# Editing a helical minibinder against a STAS/SEC14 protein

The starting design is a 77-residue helical minibinder that sits against a largely hydrophobic surface of a STAS/SEC14 domain-containing protein from Litorivivens sp.

Target, possibly a single domain: MFRVQPVGQDRIDIEMSGRLESNDMRAAIANLEMKCEHIRDGKMLYFVHDFEMPSAGAVGVELKQLPQLIRTLKHFDKAAVIADEKWIRNLSEVEGALFPGLEVKAFDMKDAHAAEAWLHH

Starting binder: MTKKELLKELKKLVKVMPIFHPAAYAIVLAVINEELNEEDGDDDDDDDEVKQLKKQYGPEYFESLRKEVREVIKELQ

Predicted starting complex, target first:
Amino acid sequence: MFRVQPVGQDRIDIEMSGRLESNDMRAAIANLEMKCEHIRDGKMLYFVHDFEMPSAGAVGVELKQLPQLIRTLKHFDKAAVIADEKWIRNLSEVEGALFPGLEVKAFDMKDAHAAEAWLHH
Amino acid sequence: MTKKELLKELKKLVKVMPIFHPAAYAIVLAVINEELNEEDGDDDDDDDEVKQLKKQYGPEYFESLRKEVREVIKELQ
Repeated sequence: MFRVQPVGQDRIDIEMSGRLESNDMRAAIANLEMKCEHIRDGKMLYFVHDFEMPSAGAVGVELKQLPQLIRTLKHFDKAAVIADEKWIRNLSEVEGALFPGLEVKAFDMKDAHAAEAWLHH
Repeated sequence: MTKKELLKELKKLVKVMPIFHPAAYAIVLAVINEELNEEDGDDDDDDDEVKQLKKQYGPEYFESLRKEVREVIKELQ
């Protein structure tokens, strides 16, 4: 499941869980691009729970649409990643450090309040 | 653009983009590196994390990812 919820003018909340198949990934990228089109200096709250590896087909979809996804993510300057697994939190911060112009910080599920406070600081 | 040049560009893009899951990111990078070094395919160069993920998800999933990378390269050529 990959759900995108606009929150006001400059914020997007994303919830990701379980396994994404090719059609799920295709819809997720299109939905994200559409809902982020108008955002500038955006804030993203990204919930990851019950993680499962996507299908190989879903990964292929993402790779083919990387330029579009990267352009969409450039609309954002902060992302809070809230994850139930420690290794996801650790890798999200490492991965985010490589993306120019985006500050990424990871939080445990119990710290969702702190994540929201940090995001708007 | 050559296959090798496209693989290097894809590698740069993957490195600077979250792909929704860090474990899949590490596996995709390993697959791209293998395609860049297609002459011998030496598994001994895998990171410990990649080796553990290969055991956890099995060779069939990893081969499916390899096929997807090849398909992406064909589309970009």

Binder Phe20 packs against target Leu69 and makes a backbone hydrogen bond to target Tyr46. Binder Ala23, Ile27, Tyr57 and Tyr61 gather around target Met53, while binder helix 4 runs along the target helix from Ala56 to Lys64. However plausible they look, all structures and binding effects here are computed, not measured.

## 1. P22L, Y61W, E68N

If the binder takes on P22L, Y61W and E68N, its predicted engagement is impaired. Binder Pro22 had packed against target Ile88 and Leu91, Tyr61 had hydrogen-bonded to the target's Pro54 backbone, and Glu68 had rested on target Ala56, Gly57 and Gly60. The mutant cannot be placed reliably, and no single edit can be blamed.

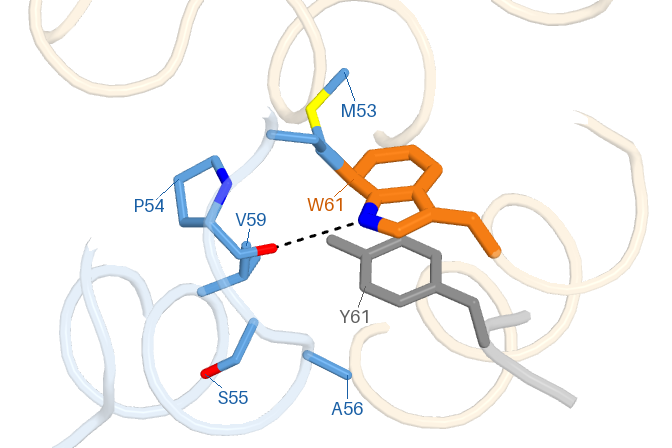
Y61W beside target Met53, Pro54 and Ser55, with the old side chain gray, the new one orange and target residues blue. In every panel, a dashed line is a polar contact in that particular model; the text goes by what most predictions agree on, which may be fewer bonds.

## 2. V16M, I19R, Y61Q

Predicted binding, given V16M, I19R and Y61Q, drops. Binder Ile19 had made a backbone hydrogen bond to target Glu95, and Tyr61 had covered target Met53 through Ser55. Losing that ring may matter, but there is no dependable model to check.

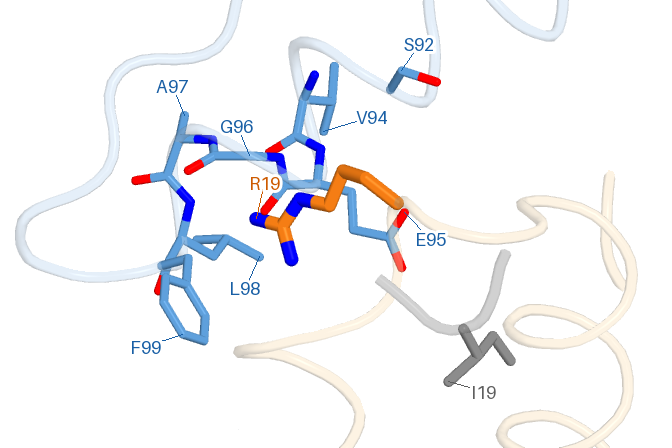
I19R, overlaid on the earlier pose, near target Glu95, Leu98 and Phe99.

## 3. S64A

So, S64A versus the current lead: they are predicted to bind about the same. Either side chain only grazes target Ala56, which suggests the serine hydroxyl adds little. The edit is not kept.

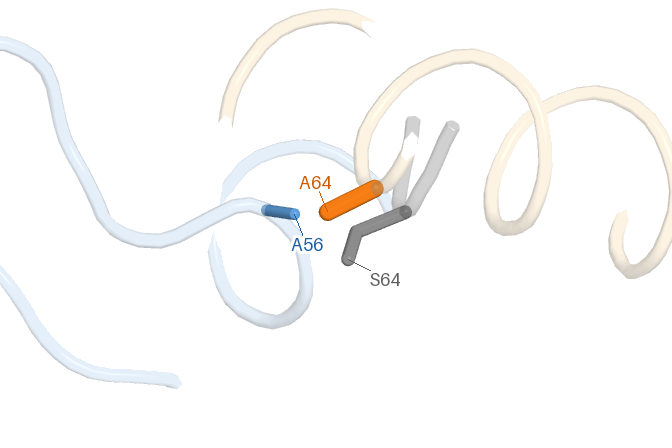
S64A beside target Ala56.

## 4. L65V, E68G

The complex bearing L65V and E68G is predicted to be looser than the current lead's. Binder Leu65 and Glu68 had lain along the target helix around Ala56, Val59 and Gly60, and their replacements have no trustworthy placement. Glycine removes a side chain and tends to destabilize helices, so it is a plausible suspect.

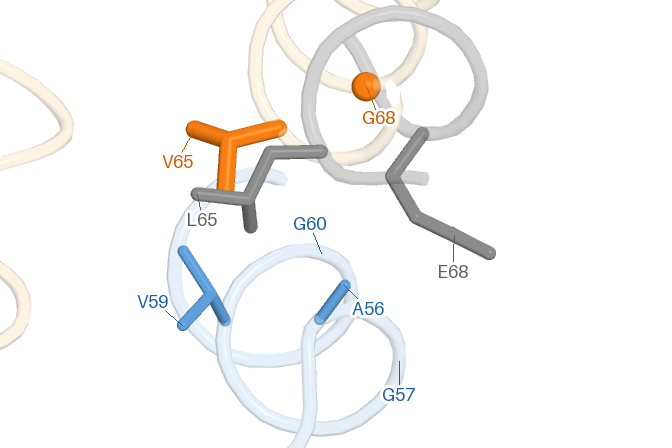
L65V and E68G with target Ala56, Gly57, Val59 and Gly60.

## 5. A24R, L65F

With A24R and L65F, engagement is expected to suffer. Binder Ala24 had just reached target Met53, and Leu65 had met target Ala56 and Val59. Both replacements are larger and might crowd the interface, though no clear binding mode emerges.

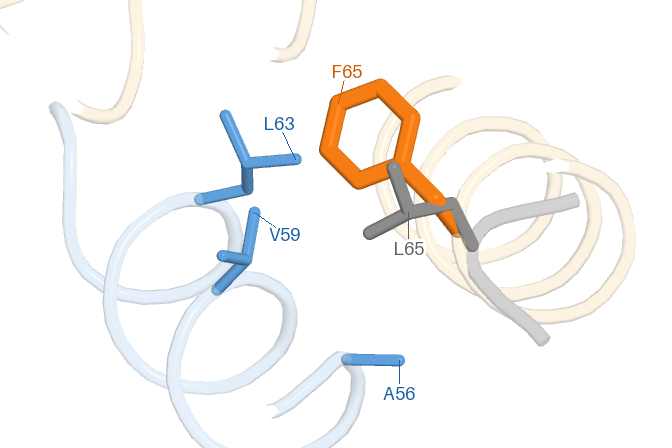
L65F near target Ala56, Val59 and Leu63.

## 6. V16A

Given V16A, computed binding stays about level. Binder Val16 brushes target Phe99, and alanine brushes both that residue and Ile70, so there seems little packing to lose. Binder Met17 trades target Glu62 for Leu73. The current lead keeps valine.

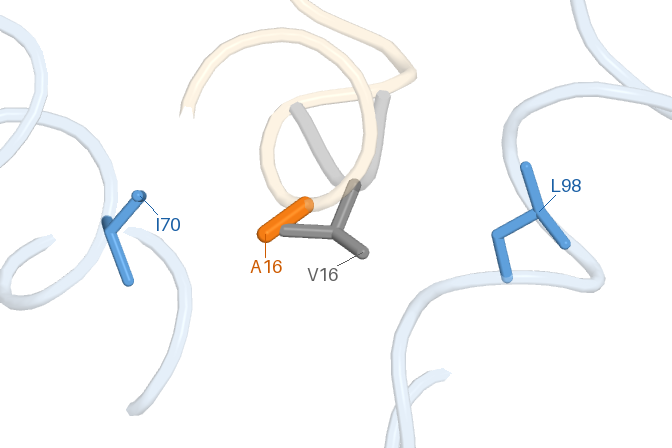
V16A with target Ile70 and Leu98.

## 7. V16Y, P22T, S64R

Against the current lead, the V16Y, P22T, S64R mutant is predicted to bind more weakly. Of the binder residues replaced, only Pro22 had packed firmly, against target Ile88 and Leu91. A polar threonine may suit that greasy patch less well, but the new geometry is uncertain and either bulky edit could contribute.

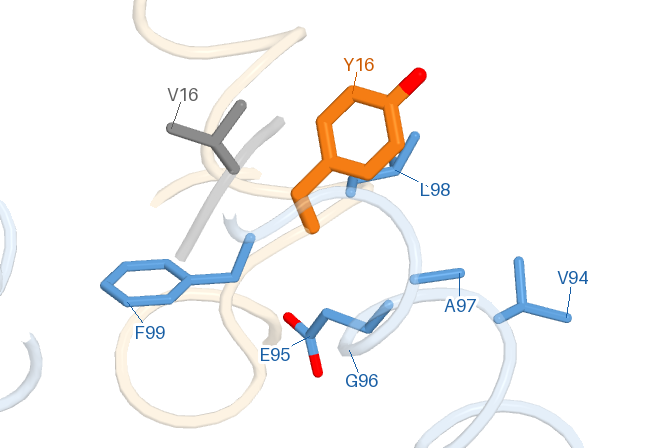
V16Y, overlaid on the earlier pose, near target Glu95, Leu98 and Phe99.

## 8. H21Q

The modelled complex with H21Q is about as tight as the current lead's. Binder His21 packs against target Phe51 and Pro54, whereas glutamine meets target Met16 and Pro54 and hydrogen-bonds to Glu62. The new bond may merely offset the lost ring contact, and the edit is dropped.

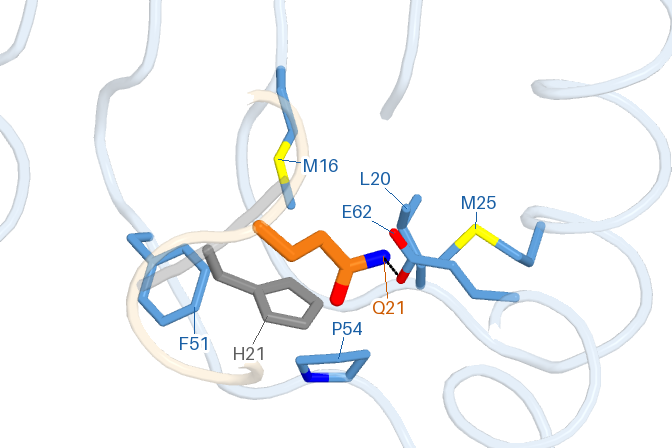
H21Q among target Met16, Phe51, Pro54 and Glu62.

## 9. V14A, F20Y, Y61K

If the binder takes on V14A, F20Y and Y61K, predicted engagement weakens. The original residues had packed against target Leu66, Leu69 and Met53, respectively. Each edit shrinks a hydrophobic group or adds polarity, which could explain the loss, although the mutant's own contacts are unresolved.

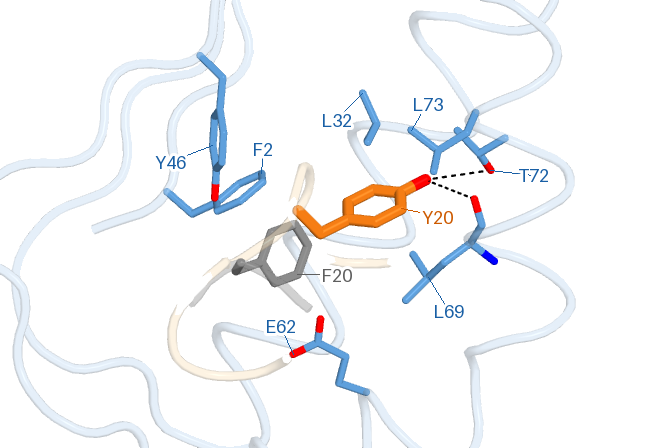
F20Y among target Leu32, Tyr46, Leu69 and Leu73.

## 10. A24P, L65V

Predicted binding, given A24P and L65V, rises. Where binder Ala24 only skimmed target Met53, proline packs against Met53 and Pro54. Binder Val65 keeps target Ala56 but lets go of Val59.

Proline is often comfortable at the start of a helix, and here it may add both rigidity and nonpolar surface. Neither edit is tested alone, but L65V is evidently tolerable in this pairing, which strengthens the suspicion of E68G in mutant 4. Both edits carry forward.

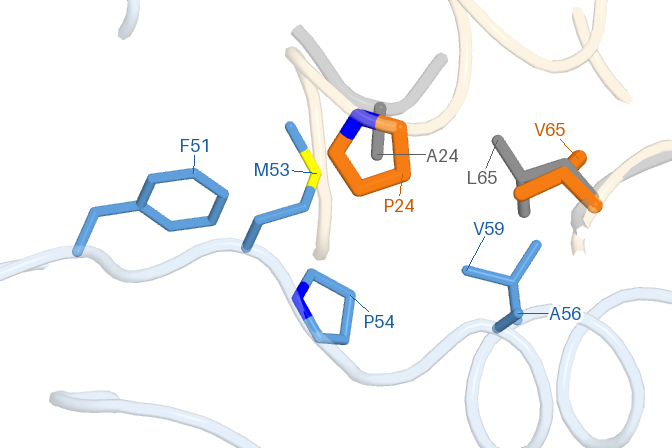
A24P and L65V with target Met53, Pro54, Ala56 and Val59.

## 11. A23I, S64F, E68N

So, A23I, S64F and E68N versus the current lead: the mutant is predicted to bind far more weakly. Binder Ala23 had nestled among target Phe51, Met53 and Trp87, and Glu68 had lain over target Gly57 and Gly60. Branched isoleucine may fit badly, but without a credible docked structure the cause stays open.

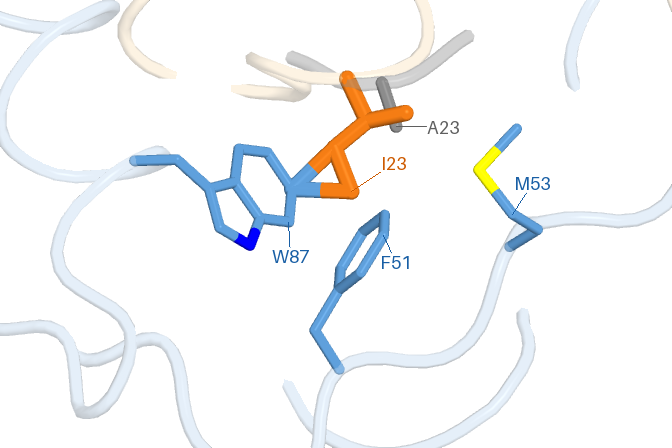
A23I among target Phe51, Met53 and Trp87.

## 12. H21T

The complex bearing H21T is predicted to be tighter than the current lead's. By now binder His21 already touches target Met25 and hydrogen-bonds to Glu62. Threonine keeps both interactions and trades packing on target Pro54 for packing on Glu62, while binder Val16 and Ile19 gain contact with target Phe99.

Histidine and glutamine can make that hydrogen bond too, so the gain probably reflects how the smaller side chain lets its surroundings settle. H21T is kept.

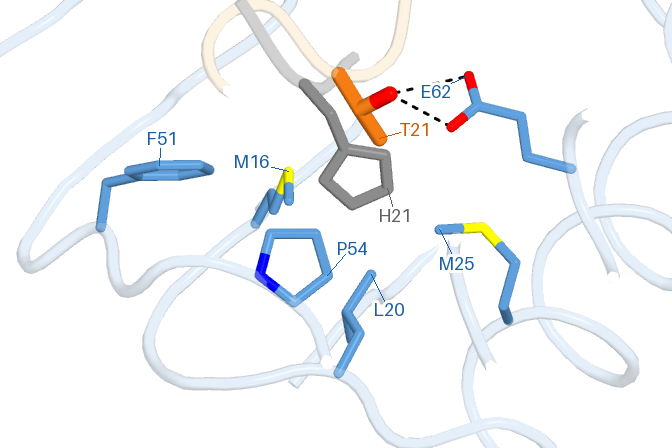
H21T among target Met25, Phe51, Pro54 and Glu62.

## 13. S64G

With S64G, engagement is expected to be impaired. Binder position 64 hardly meets target Ala56 before or after, so the local contacts don't explain it. Glycine may loosen helix 4, and distant packing shifts too: binder Val14 loses target Leu66, and Ile19 swaps target Leu73 for Tyr46.

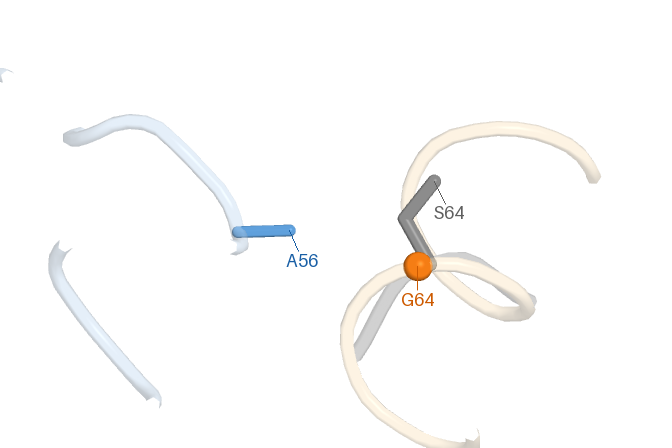
S64G beside target Ala56.

## 14. A23H, A26Q, S64G

Given A23H, A26Q and S64G, computed binding holds roughly level. Binder His23 keeps target Phe51, exchanges Met53 and Trp87 for Pro54, and hydrogen-bonds to target Glu62. Binder position 26 makes no lasting contact either way. The new bond might compensate for S64G, but none of these edits is adopted here.

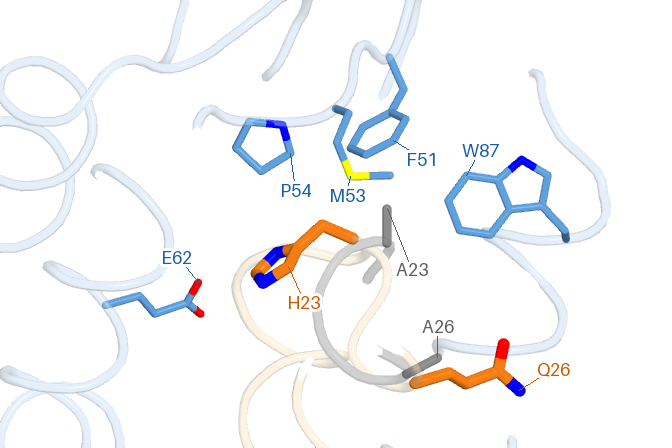
A23H and A26Q with target Phe51, Met53, Pro54, Glu62 and Trp87.

## 15. L13F, E68L

Compared with the current lead, the L13F, E68L mutant has much weaker predicted binding. Binder Leu13 had packed against target Leu66 and Ile70, and Glu68 against target Ala56 and Gly60. No convincing arrangement emerges, so the reason is unclear, but added hydrophobic character is evidently not enough.

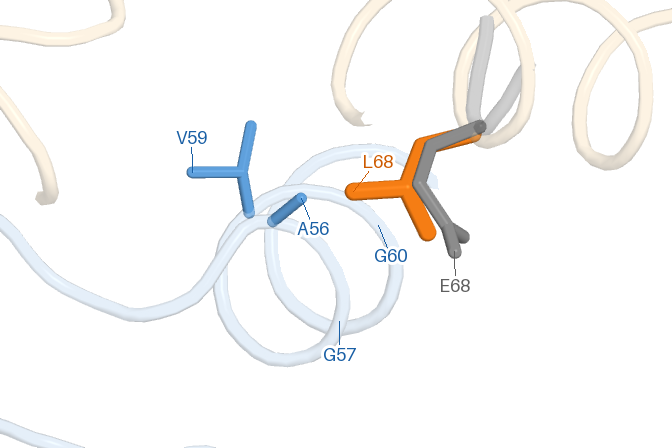
E68L, overlaid on the earlier pose, near target Ala56, Gly57 and Gly60.

## 16. K15R

The modelled complex with K15R is little different in strength from the current lead's. Binder Lys15 has no consistent partner, while arginine reaches target Leu98. That contact seems too minor to matter alone, and the current lead stands.

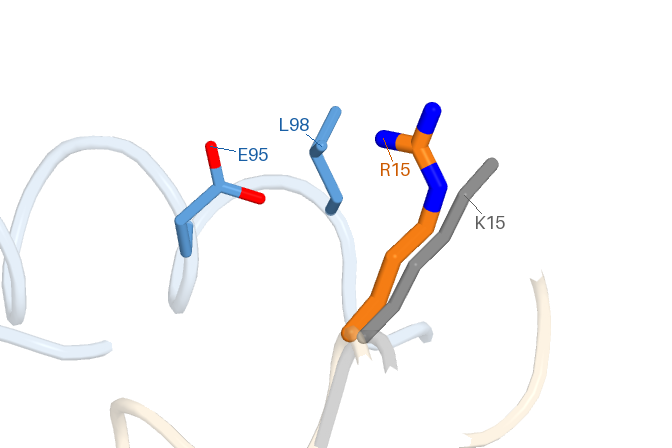
K15R near target Glu95 and Leu98.

## 17. K15R, P18A, S64G

If the binder takes on K15R, P18A and S64G, its predicted engagement is enhanced. Binder Arg15 now lies against target Leu98 and Phe99. Binder Ala18 keeps proline's contact with target Glu95, gives up Leu91 and gains a backbone hydrogen bond to Ser92. Binder Val16 and Ile19 pick up target Leu69 and Val104, respectively, while Gly64 remains marginal.

Replacing proline frees a backbone NH and may let this stretch seat better. Since K15R alone is neutral and S64G alone unfavorable, P18A is the likeliest contributor, though the edits may depend on one another. All three are kept.

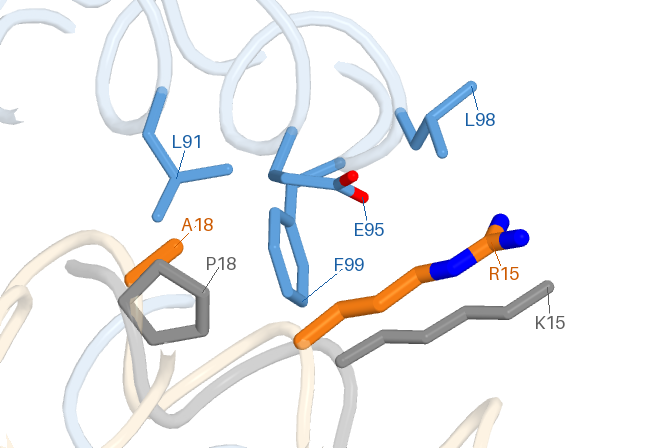
P18A and K15R with target Leu91, Glu95, Leu98 and Phe99.

## What this target wants

Mutant 17 is the best design overall. It carries K15R, P18A, H21T, A24P, S64G and L65V, and is predicted to bind far better than the start.

Final binder: MTKKELLKELKKLVRVMAIFTPAPYAIVLAVINEELNEEDGDDDDDDDEVKQLKKQYGPEYFEGVRKEVREVIKELQ

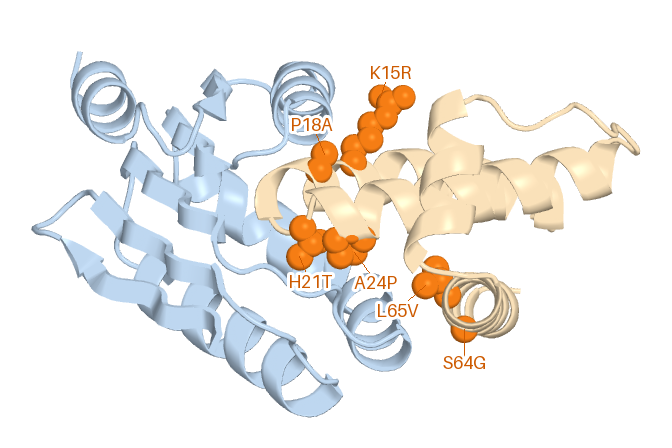
The whole final complex, with the target pale blue, the binder pale orange and side chains that differ from the start as orange spheres.

The predictions favor hydrophobic side chains at binder positions 16, 19 and 20, covering the target patch around Leu69, Leu73 and Phe99. Alongside them, they favor alanine at 18 in company with Arg15, a compact hydrogen-bonding partner for target Glu62 at 21, and proline at 24 against target Met53 and Pro54, tested together with Val65.

They also favor keeping binder Pro22 against target Ile88, the aromatic Tyr61 by target Met53 and Pro54, and Glu68 over target Gly60. Every mutant changing one of these fares worse, though always with other edits present. With the same caveat, they argue against arginine at binder positions 19 or 24, tyrosine at 20 and isoleucine at 23. Glycine at 64 is best avoided as a lone edit, even though the final design carries it.